Interviewer: The target is the bacterial mRNA interferase HigB: MHIITRRRITEAKALYPQCASALAGWLKVVEKNEFKSFAELRAVFNSIDKVGDLFVFDIGGNKLRLIASIHFNRKKLYIRHILTHQEYDKDKWKE

The starting antibody Fv, numbered sequentially along each chain, is: VH: QVQLVQSGAEVKKPGASVKVSCKASGYTSTYYYIHWVRQAPGQGLEWMGYIKFARGTTKYAQNFQDRVTMTRDTSISTAYMELSRLRSDDTAVYYCARGEDFAESHDFEYWGQGTTVTVSS VL: DIVMSQSPSSLSASVGDRVTITCKSSQSLYSDEFEFNKLAWYQQKPGKSPKLLIYWANSRESGVPDRFSGSGSGTDFTLTISSLQPEDFATYYCQQYYSGITFGQGTKLEIK

Predicted complex (target, then binder):
């Protein structure tokens, strides 16, 4: 998958150093694979959630939520938000 | 599979209004833009505006801002474009087109079949 | 408003020819935030809706033949058809979506 953009991960690693390894691991898996459906995503990320058209990844054992849009046919992933658990529960990212 | 189906052809007199519908099928999301583009006979493509389907927010091209209204009904996955105070140079084919809410990319993956609007006295 | 200028307005070519169409914008279409150019190319045949060929200046849409390619960055963009086929005779439009949306005036590609 082509990620829009890796800079969002670099910034998140700086902001959440305790999650840097989990963020790097997520990036590596996503960039190395071409997912064609939600089912293929769920086979690799078994705790992934789909909320409307958005995909919610669990990073660092519930420390962060990565919220993305995915265009499967174009093999593109847009990182919309990287949030703490508290920020995620406020639902502002649904806007 | 995503499909955009537009309402049928319209014949109008100058000064009237027209409302064209665009129904999306094969997809249940509201996270997309519906754009409206028109094409006068023998002419190029002219962007009129968009509606962000989830929120209902609109942006209109400057040339249409005082005459166009774009709305949607999320319960039936349908967008509408209404153009008022019609004149003969509004005679065109009116297209709806869909852009995904993805990294502010407004390329149009899907197009409706077009609606011919004829304005004649 | 961003002005889009296409060149040429029309051209005649034979099957098998290499064809180039250019599009120039009045300002840069490159997004630093998203790291792509906000430009697309469309093909339109008479009586039909436009069809997306290229998005982000250089990415081929699914189902579009390999003979179509997009190139350029910033203000200067090119659509290339490497070996013209009979079904490629159409009108071609560029579109910017960096700020608002504007189309080029079109390039009519005719059989010679």
């Amino acid at each position: 998958m082509h990620i829009i953009t890796r800079r969002r991960i670099t910034e998140a690693k700086a902001l959440y150093p305790q999650c840097a390894s989990a963020l790097a691991g997520w990036l590596k898996v996503v960039e190395k694979n071409e997912f064609k459906s939600f089912a293929e995503l769920r086979a690799v990320f078994n705790s992934i959630d789909k909320v409307g058209d958005l995909f919610v990844f669990d990073i660092g054992g519930n420390k962060l939520r990565l919220i993305a849009s995915i265009h499967f046919n174009r093999k593109k992933l847009y990182i919309r938000h990287i949030l703490t658990h508290q920020e995620y529960d406020k639902d502002k990212w649904k806007e | 599979q995503v499909q955009l189906v537009q309402s049928g052809a319209e014949v109008k007199k100058p000064g009237a209004s027209v409302k064209v519908s665009c129904k999306a099928s094969g997809y249940t999301s509201t996270y997309y833009y519906i754009h409206w583009v028109r094409q006068a006979p023998g002419q190029g493509l002219e962007w009129m505006g968009y509606i962000k389907f989830a929120r209902g927010t609109t942006k209109y091209a400057q040339n249409f801002q005082d005459r166009v209204t774009m709305t949607r009904d999320t319960s039936i996955s349908t967008a509408y474009m209404e153009l008022s105070r019609l004149r003969s140079d509004d005679t065109a084919v009116y297209y709806c087109a869909r852009g995904e809410d993805f990294a502010e990319s407004h390329d149009f993956e899907y197009w409706g079949q077009g609606t011919t609007v004829t304005v004649s006295s | 408003d961003i002005v889009m200028s296409q060149s040429p307005s029309s051209l005649s070519a034979s099957v098998g020819d290499r064809v180039t169409i250019t599009c120039k914008s009045s300002q840069s279409l490159y997004s630093d935030e998203f790291e792509f150019n906000k430009l697309a190319w469309y093909q339109q045949k008479p009586g039909k809706s436009p069809k997306l060929l290229i998005y982000w200046a250089n990415s081929r849409e699914s189902g579009v033949p390999d003979r179509f390619s997009g190139s350029g960055s910033g203000t200067d963009f090119t659509l290339t058809i490497s070996s013209l086929q009979p079904e490629d005779f159409a009108t071609y439009y560029c579109q910017q979506y960096y700020s608002g949306i504007t189309f080029g005036q079109g390039t009519k590609l005719e059989i010679k």

Designer: Every structure and outcome here is a computed prediction, with no experiment behind it.

Interviewer: What does heavy-chain E109K, in CDR-H3, do?

Designer: Predicted affinity is far lower than for the starting design. The glutamate hydrogen-bonds to target His71 and rests against Arg74, whereas the lysine mutant cannot be placed reliably. A positive charge beside that arginine is probably repelled.

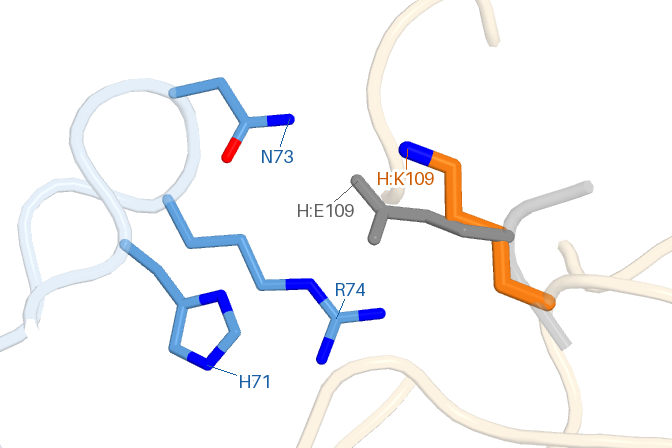
Heavy-chain E109K, with the old side chain gray, the new one orange, and target His71, Asn73 and Arg74 blue. The close-ups each come from a single predicted structure, whose polar contacts are dashed; only those that persist from model to model count as bonds in the text.

Interviewer: And light-chain Y55R, in the framework?

Designer: It is predicted to bind far worse, so the starting design remains the current lead. The tyrosine lies against target Arg74, and with arginine no dependable complex emerges. The replacement likely trades aromatic packing for repulsion between like charges.

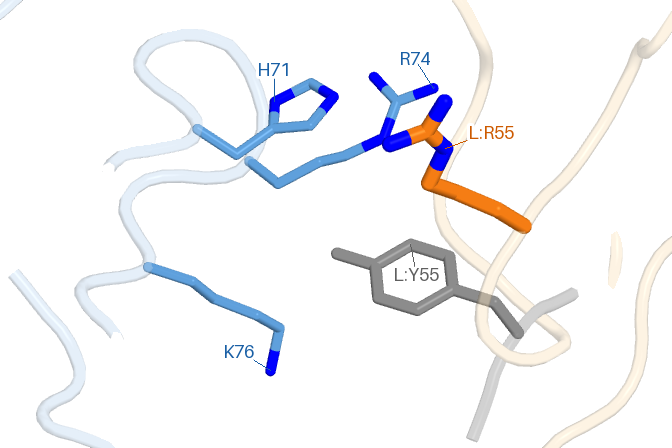
Light-chain Y55R with target His71, Arg74 and Lys76.

Interviewer: What about heavy-chain A54D, in CDR-H2?

Designer: The modelled interaction gets stronger, and this mutant becomes the current lead. Neither alanine nor aspartate keeps up a contact with the target, so the contacts do not explain the gain.

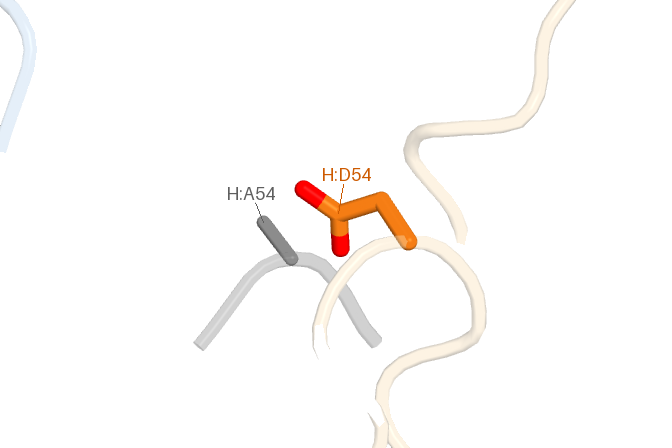
Heavy-chain A54D, with no target residue near enough to draw.

Interviewer: How does heavy-chain D101W, in CDR-H3, compare with that?

Designer: Its predicted affinity is lower. The aspartate only grazes target Arg80, while tryptophan packs against it. However, heavy-chain Tyr31, Ala103 and Glu109 lose contacts with target Asp53, Tyr78 and Arg74, respectively. The bulky ring may unsettle the wider interface, and it removes a negative charge near an arginine.

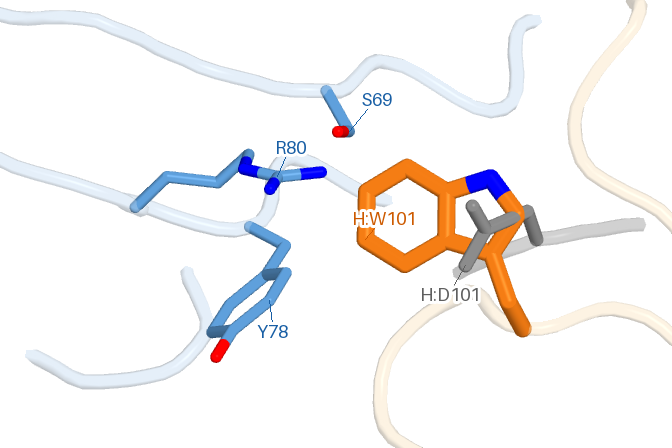
Heavy-chain D101W with target Ser69, Tyr78 and Arg80.

Interviewer: Suppose heavy-chain E109D comes with light-chain Y55F?

Designer: The pair is predicted to bind worse. Phenylalanine keeps the tyrosine's packing against target Arg74 and Lys76, but the shorter aspartate loses the hydrogen bond to target His71 and hardly reaches Arg74. Backbone hydrogen bonds to target Asp53 and Arg7 also go. Lost reach is a plausible cause, though neither replacement is tested alone.

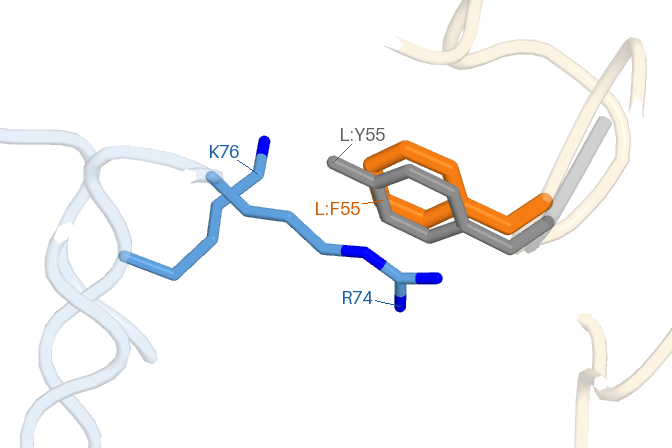
Light-chain Y55F with target Arg74 and Lys76.

Interviewer: What happens with heavy-chain F102Y, in CDR-H3?

Designer: The modelled interaction gets much weaker. Phenylalanine nestles among target Ser69, Ile70, His71, Lys76, Leu77 and Tyr78, all on strands, while the tyrosine mutant finds no convincing placement. The site may have neither room nor a hydrogen-bonding partner for the added hydroxyl.

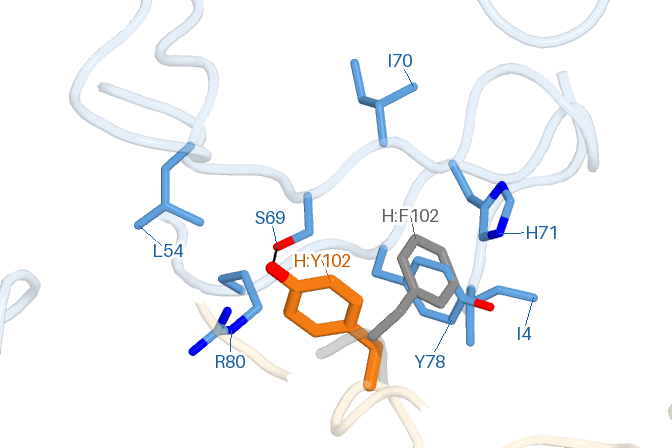
Heavy-chain F102Y with target residues including Ser69, Ile70, His71 and Tyr78.

Interviewer: And heavy-chain G99T in CDR-H3, together with light-chain F34H in CDR-L1?

Designer: Predicted affinity is higher, and both replacements join the current lead. Heavy-chain position 99 has no lasting target contact either way. The histidine keeps the phenylalanine's packing against target Ile4 but not Tyr78, and heavy-chain Asp101 gains a salt bridge to target Arg80. Threonine might steady the loop, being less flexible than glycine, but the credit cannot be assigned to either change.

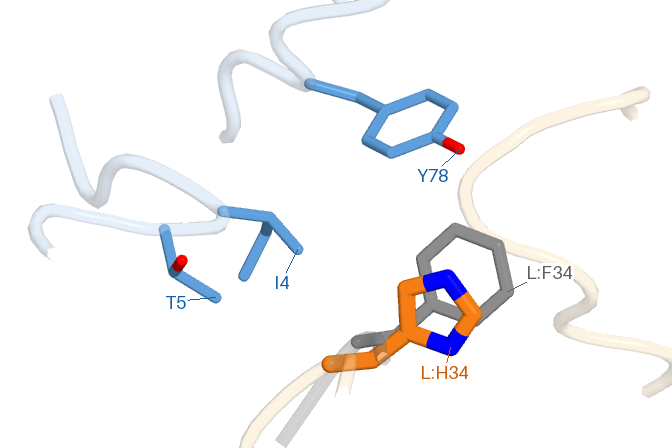
Light-chain F34H with target Ile4, Thr5 and Tyr78.

Interviewer: What does heavy-chain T30I do in CDR-H1?

Designer: Predicted affinity is about the same, so threonine stays. Its hydrogen bonds to target Asp53 vanish with isoleucine. Neighbouring heavy-chain Tyr31 loses its backbone bond to Asp53 and its packing against target Leu54, but picks up Gly52. This edge of the interface seems to tolerate rearrangement.

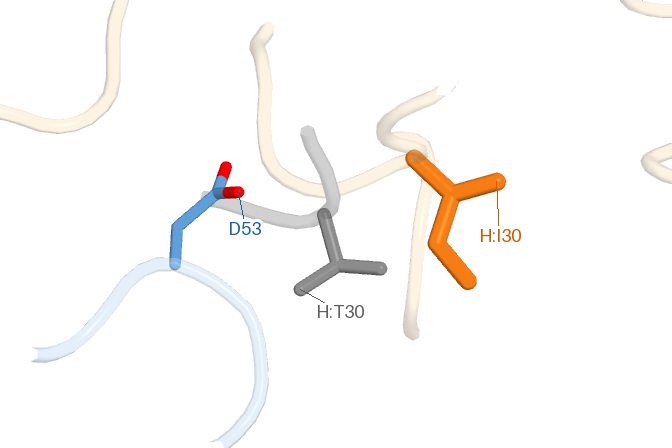
Heavy-chain T30I with target Asp53.

Interviewer: How about light-chain E35R, in CDR-L1?

Designer: That mutant is predicted to bind far worse. Both side chains lie against target Thr5, but glutamate forms a salt bridge with Arg7, on a target helix, whereas arginine puts a like charge beside it. Since the packing survives, charge reversal is the likely cause.

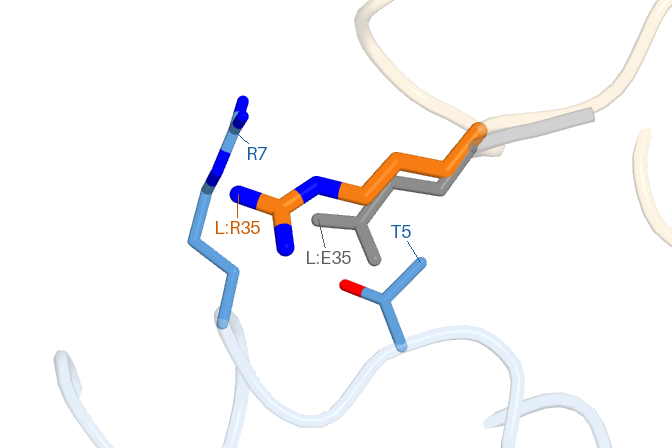
Light-chain E35R with target Thr5 and Arg7.

Interviewer: And light-chain W56R, in CDR-L2?

Designer: Predicted affinity is much lower. Tryptophan covers target Ile4 and Lys76, and the arginine mutant has no trustworthy bound arrangement. A broad ring suits isoleucine and the hydrocarbon stem of lysine, while a positive side chain probably suits neither.

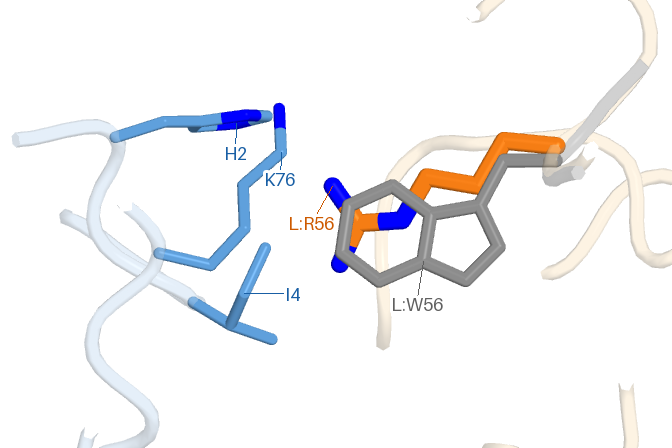
Light-chain W56R, laid onto the earlier design's pose, with target His2, Ile4 and Lys76.

Interviewer: What comes of heavy-chain A103P, in CDR-H3?

Designer: A far weaker modelled interaction. Alanine sits against target Tyr78, and proline holds no steady contact. Heavy-chain Phe102 also loses target His71, and light-chain His34 loses target Ile4. Proline restricts the backbone, so it may bend the loop out of its fitting shape.

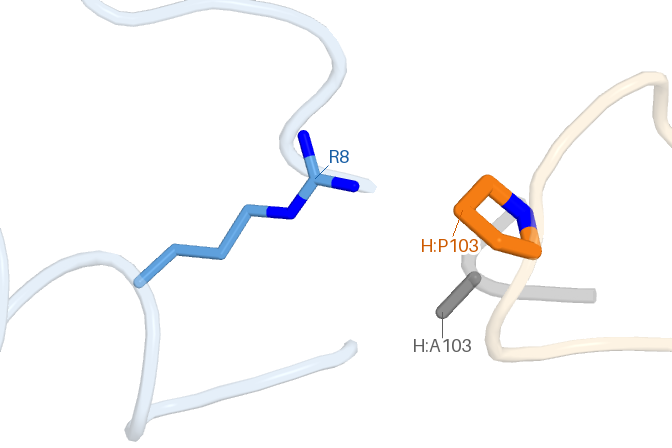
Heavy-chain A103P, with the old binder laid onto the new pose, near target Arg8.

Interviewer: What about light-chain E33R/E61K, spanning CDR-L1 and CDR-L2?

Designer: It is predicted to bind worse. Position 33 swaps a backbone hydrogen bond to target Arg7 for a hydrogen bond to Tyr78, and position 61 loses its salt bridge to target Arg74. Heavy-chain hydrogen bonds to target Asp53 disappear too. Reversing two charges near basic residues probably hurts, though each replacement's share is unknown.

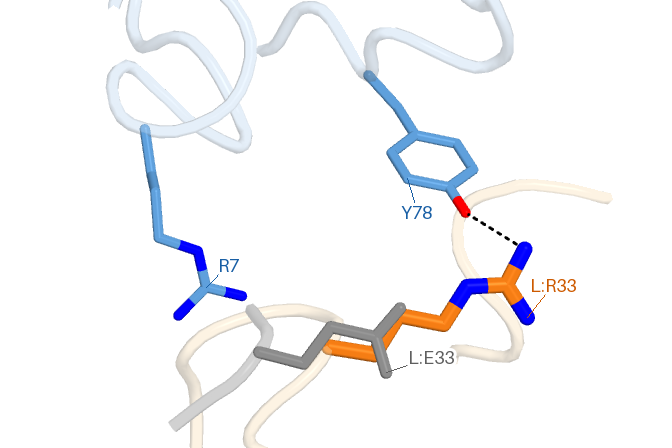
Light-chain E33R with target Arg7 and Tyr78.

Interviewer: How does heavy-chain D101E/F102L fare?

Designer: Predicted affinity falls steeply. In the current lead, the aspartate pairs with target Arg80, and the phenylalanine touches its strand patch plus target Ile4. The mutant cannot be positioned with confidence. Leucine may fail to fill the flat ring's place, but the longer glutamate could also contribute.

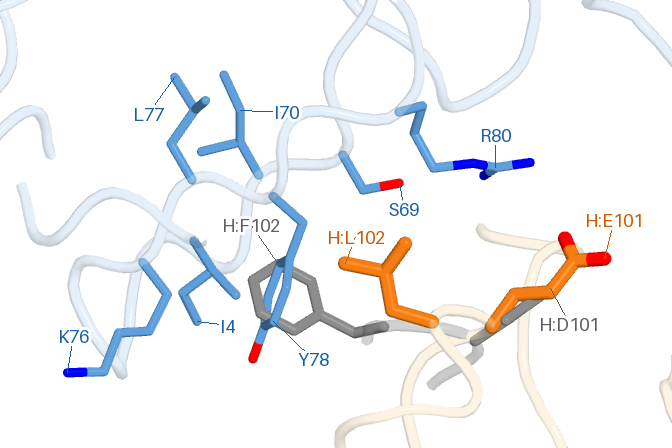
Heavy-chain D101E/F102L with target residues including Ile4, Ile70, Tyr78 and Arg80.

Interviewer: And heavy-chain Y31H/D101S, in CDR-H1 and CDR-H3?

Designer: The modelled interaction gets weaker. Tyrosine makes a backbone hydrogen bond to target Asp53 and leans on Leu54, while histidine merely rests against Asp53. Serine gives up the salt bridge to target Arg80, and heavy-chain Thr30 loses a backbone bond to Asp53. The missing charge pair may matter, but this mutant does not isolate it.

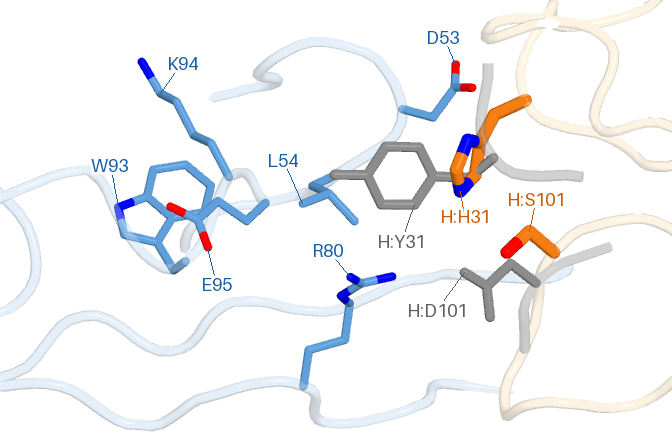
Heavy-chain Y31H/D101S with target residues including Asp53, Leu54 and Arg80.

Interviewer: What if heavy-chain F102V is combined with light-chain Y55R?

Designer: The combination is predicted to bind much worse. It removes the rings that meet the target's strand patch and Arg74, and no reliable complex results. Light-chain Y55R causes a large drop by itself in the starting design, so this says little about valine alone.

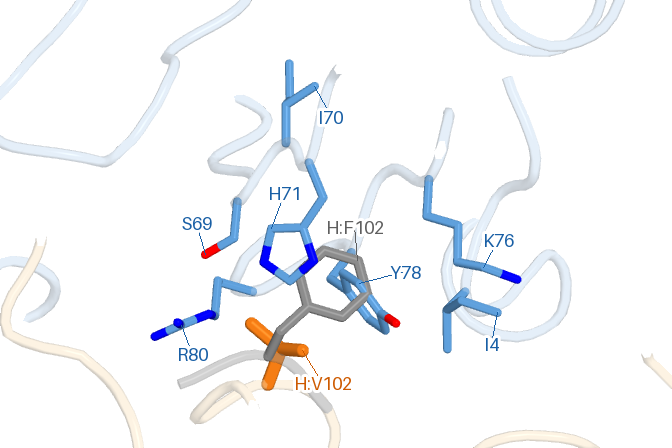
Heavy-chain F102V with target residues including Ser69, Ile70, His71 and Tyr78.

Interviewer: What does light-chain E33D do?

Designer: Predicted affinity is essentially unchanged, and glutamate stays. A salt bridge to target Arg7 replaces the backbone hydrogen bond. Meanwhile, heavy-chain Thr30 and Tyr31 lose their hydrogen bonds to target Asp53, and Tyr31 gains contact with target Gly52. The gains and losses may cancel.

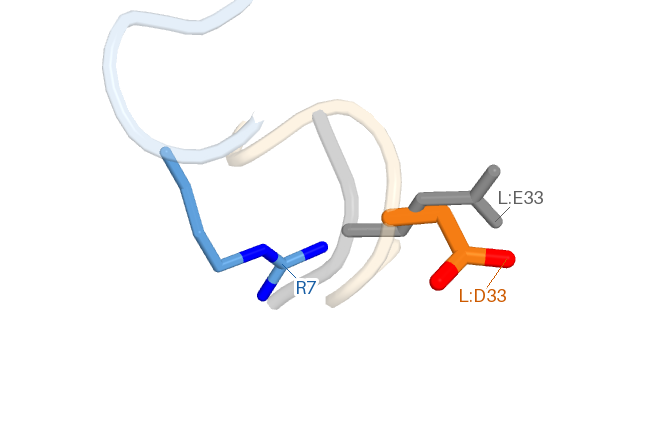
Light-chain E33D with target Arg7.

Interviewer: And light-chain S59E, in CDR-L2?

Designer: This mutant is predicted to bind better and becomes the current lead. Serine has no persistent target contact, whereas glutamate forms a salt bridge with target Lys76. Light-chain Phe36 also gains packing against target Ile4. The longer, acidic side chain probably helps by reaching the charge of a lysine that the binder already packs against.

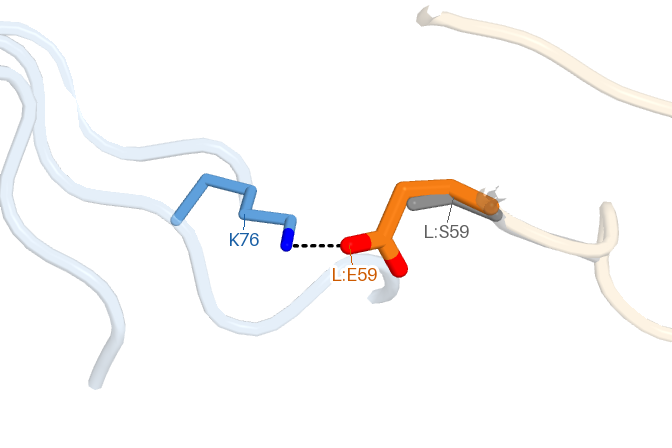
Light-chain S59E with target Lys76.

Interviewer: How about light-chain D32E, in CDR-L1?

Designer: The modelled interaction is about as strong as before, so aspartate is kept. Its backbone hydrogen bond to target Arg7 dwindles to a glancing touch with glutamate, and light-chain Tyr55 loses contact with target Lys76. Those contacts appear to contribute little here.

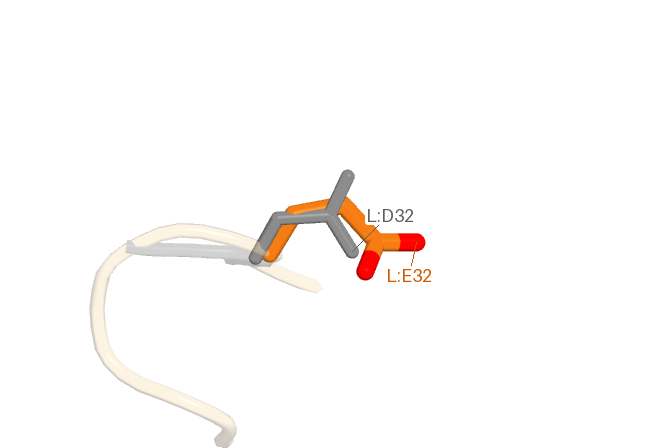
Light-chain D32E, with no target residue near enough to draw.

Interviewer: Which design comes out best overall?

Designer: The one carrying heavy-chain A54D/G99T and light-chain F34H/S59E. Its predicted affinity is far higher than the starting design's, although confidence in its modelled interface is only moderate. Its sequence is: VH: QVQLVQSGAEVKKPGASVKVSCKASGYTSTYYYIHWVRQAPGQGLEWMGYIKFDRGTTKYAQNFQDRVTMTRDTSISTAYMELSRLRSDDTAVYYCARTEDFAESHDFEYWGQGTTVTVSS VL: DIVMSQSPSSLSASVGDRVTITCKSSQSLYSDEHEFNKLAWYQQKPGKSPKLLIYWANERESGVPDRFSGSGSGTDFTLTISSLQPEDFATYYCQQYYSGITFGQGTKLEIK

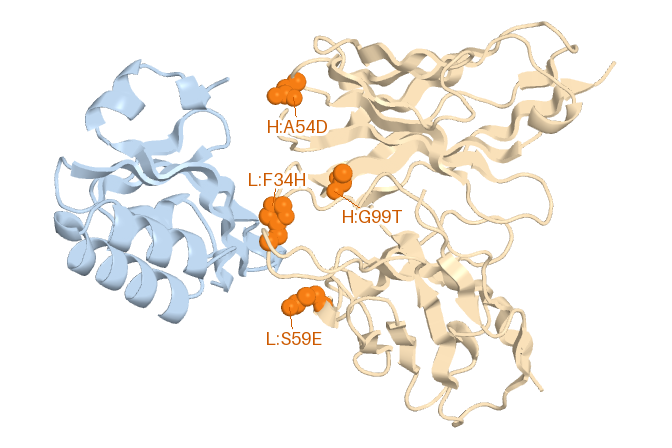
The whole final complex, with the target pale blue, the binder pale orange, and side chains that differ from the start as orange spheres.

Interviewer: So what does this target want from a binder?

Designer: The predictions favor aromatic packing surrounded by acidic side chains. Heavy-chain Phe102 sits on the target strands bearing Ser69 to His71 and Lys76 to Tyr78, where even tyrosine is a poor substitute. Beside it, heavy-chain Ala103 meets target Tyr78. Light-chain Tyr55 and Trp56 supply rings against target Arg74, Lys76 and Ile4.

Around them, the favored acids face the target's basic residues: light-chain Glu35 pairs with Arg7, light-chain Glu59 with Lys76, heavy-chain Asp101 with Arg80, and both heavy-chain Asp107 and light-chain Glu61 with Arg74. Heavy-chain Glu109 seems to need its length to reach target His71. There is more latitude at heavy-chain position 30, and either acid serves at light-chain positions 32 and 33.

The predictions disfavor proline at heavy-chain position 103, tryptophan at heavy-chain position 101 and, most consistently, new lysines or arginines facing this already positive surface.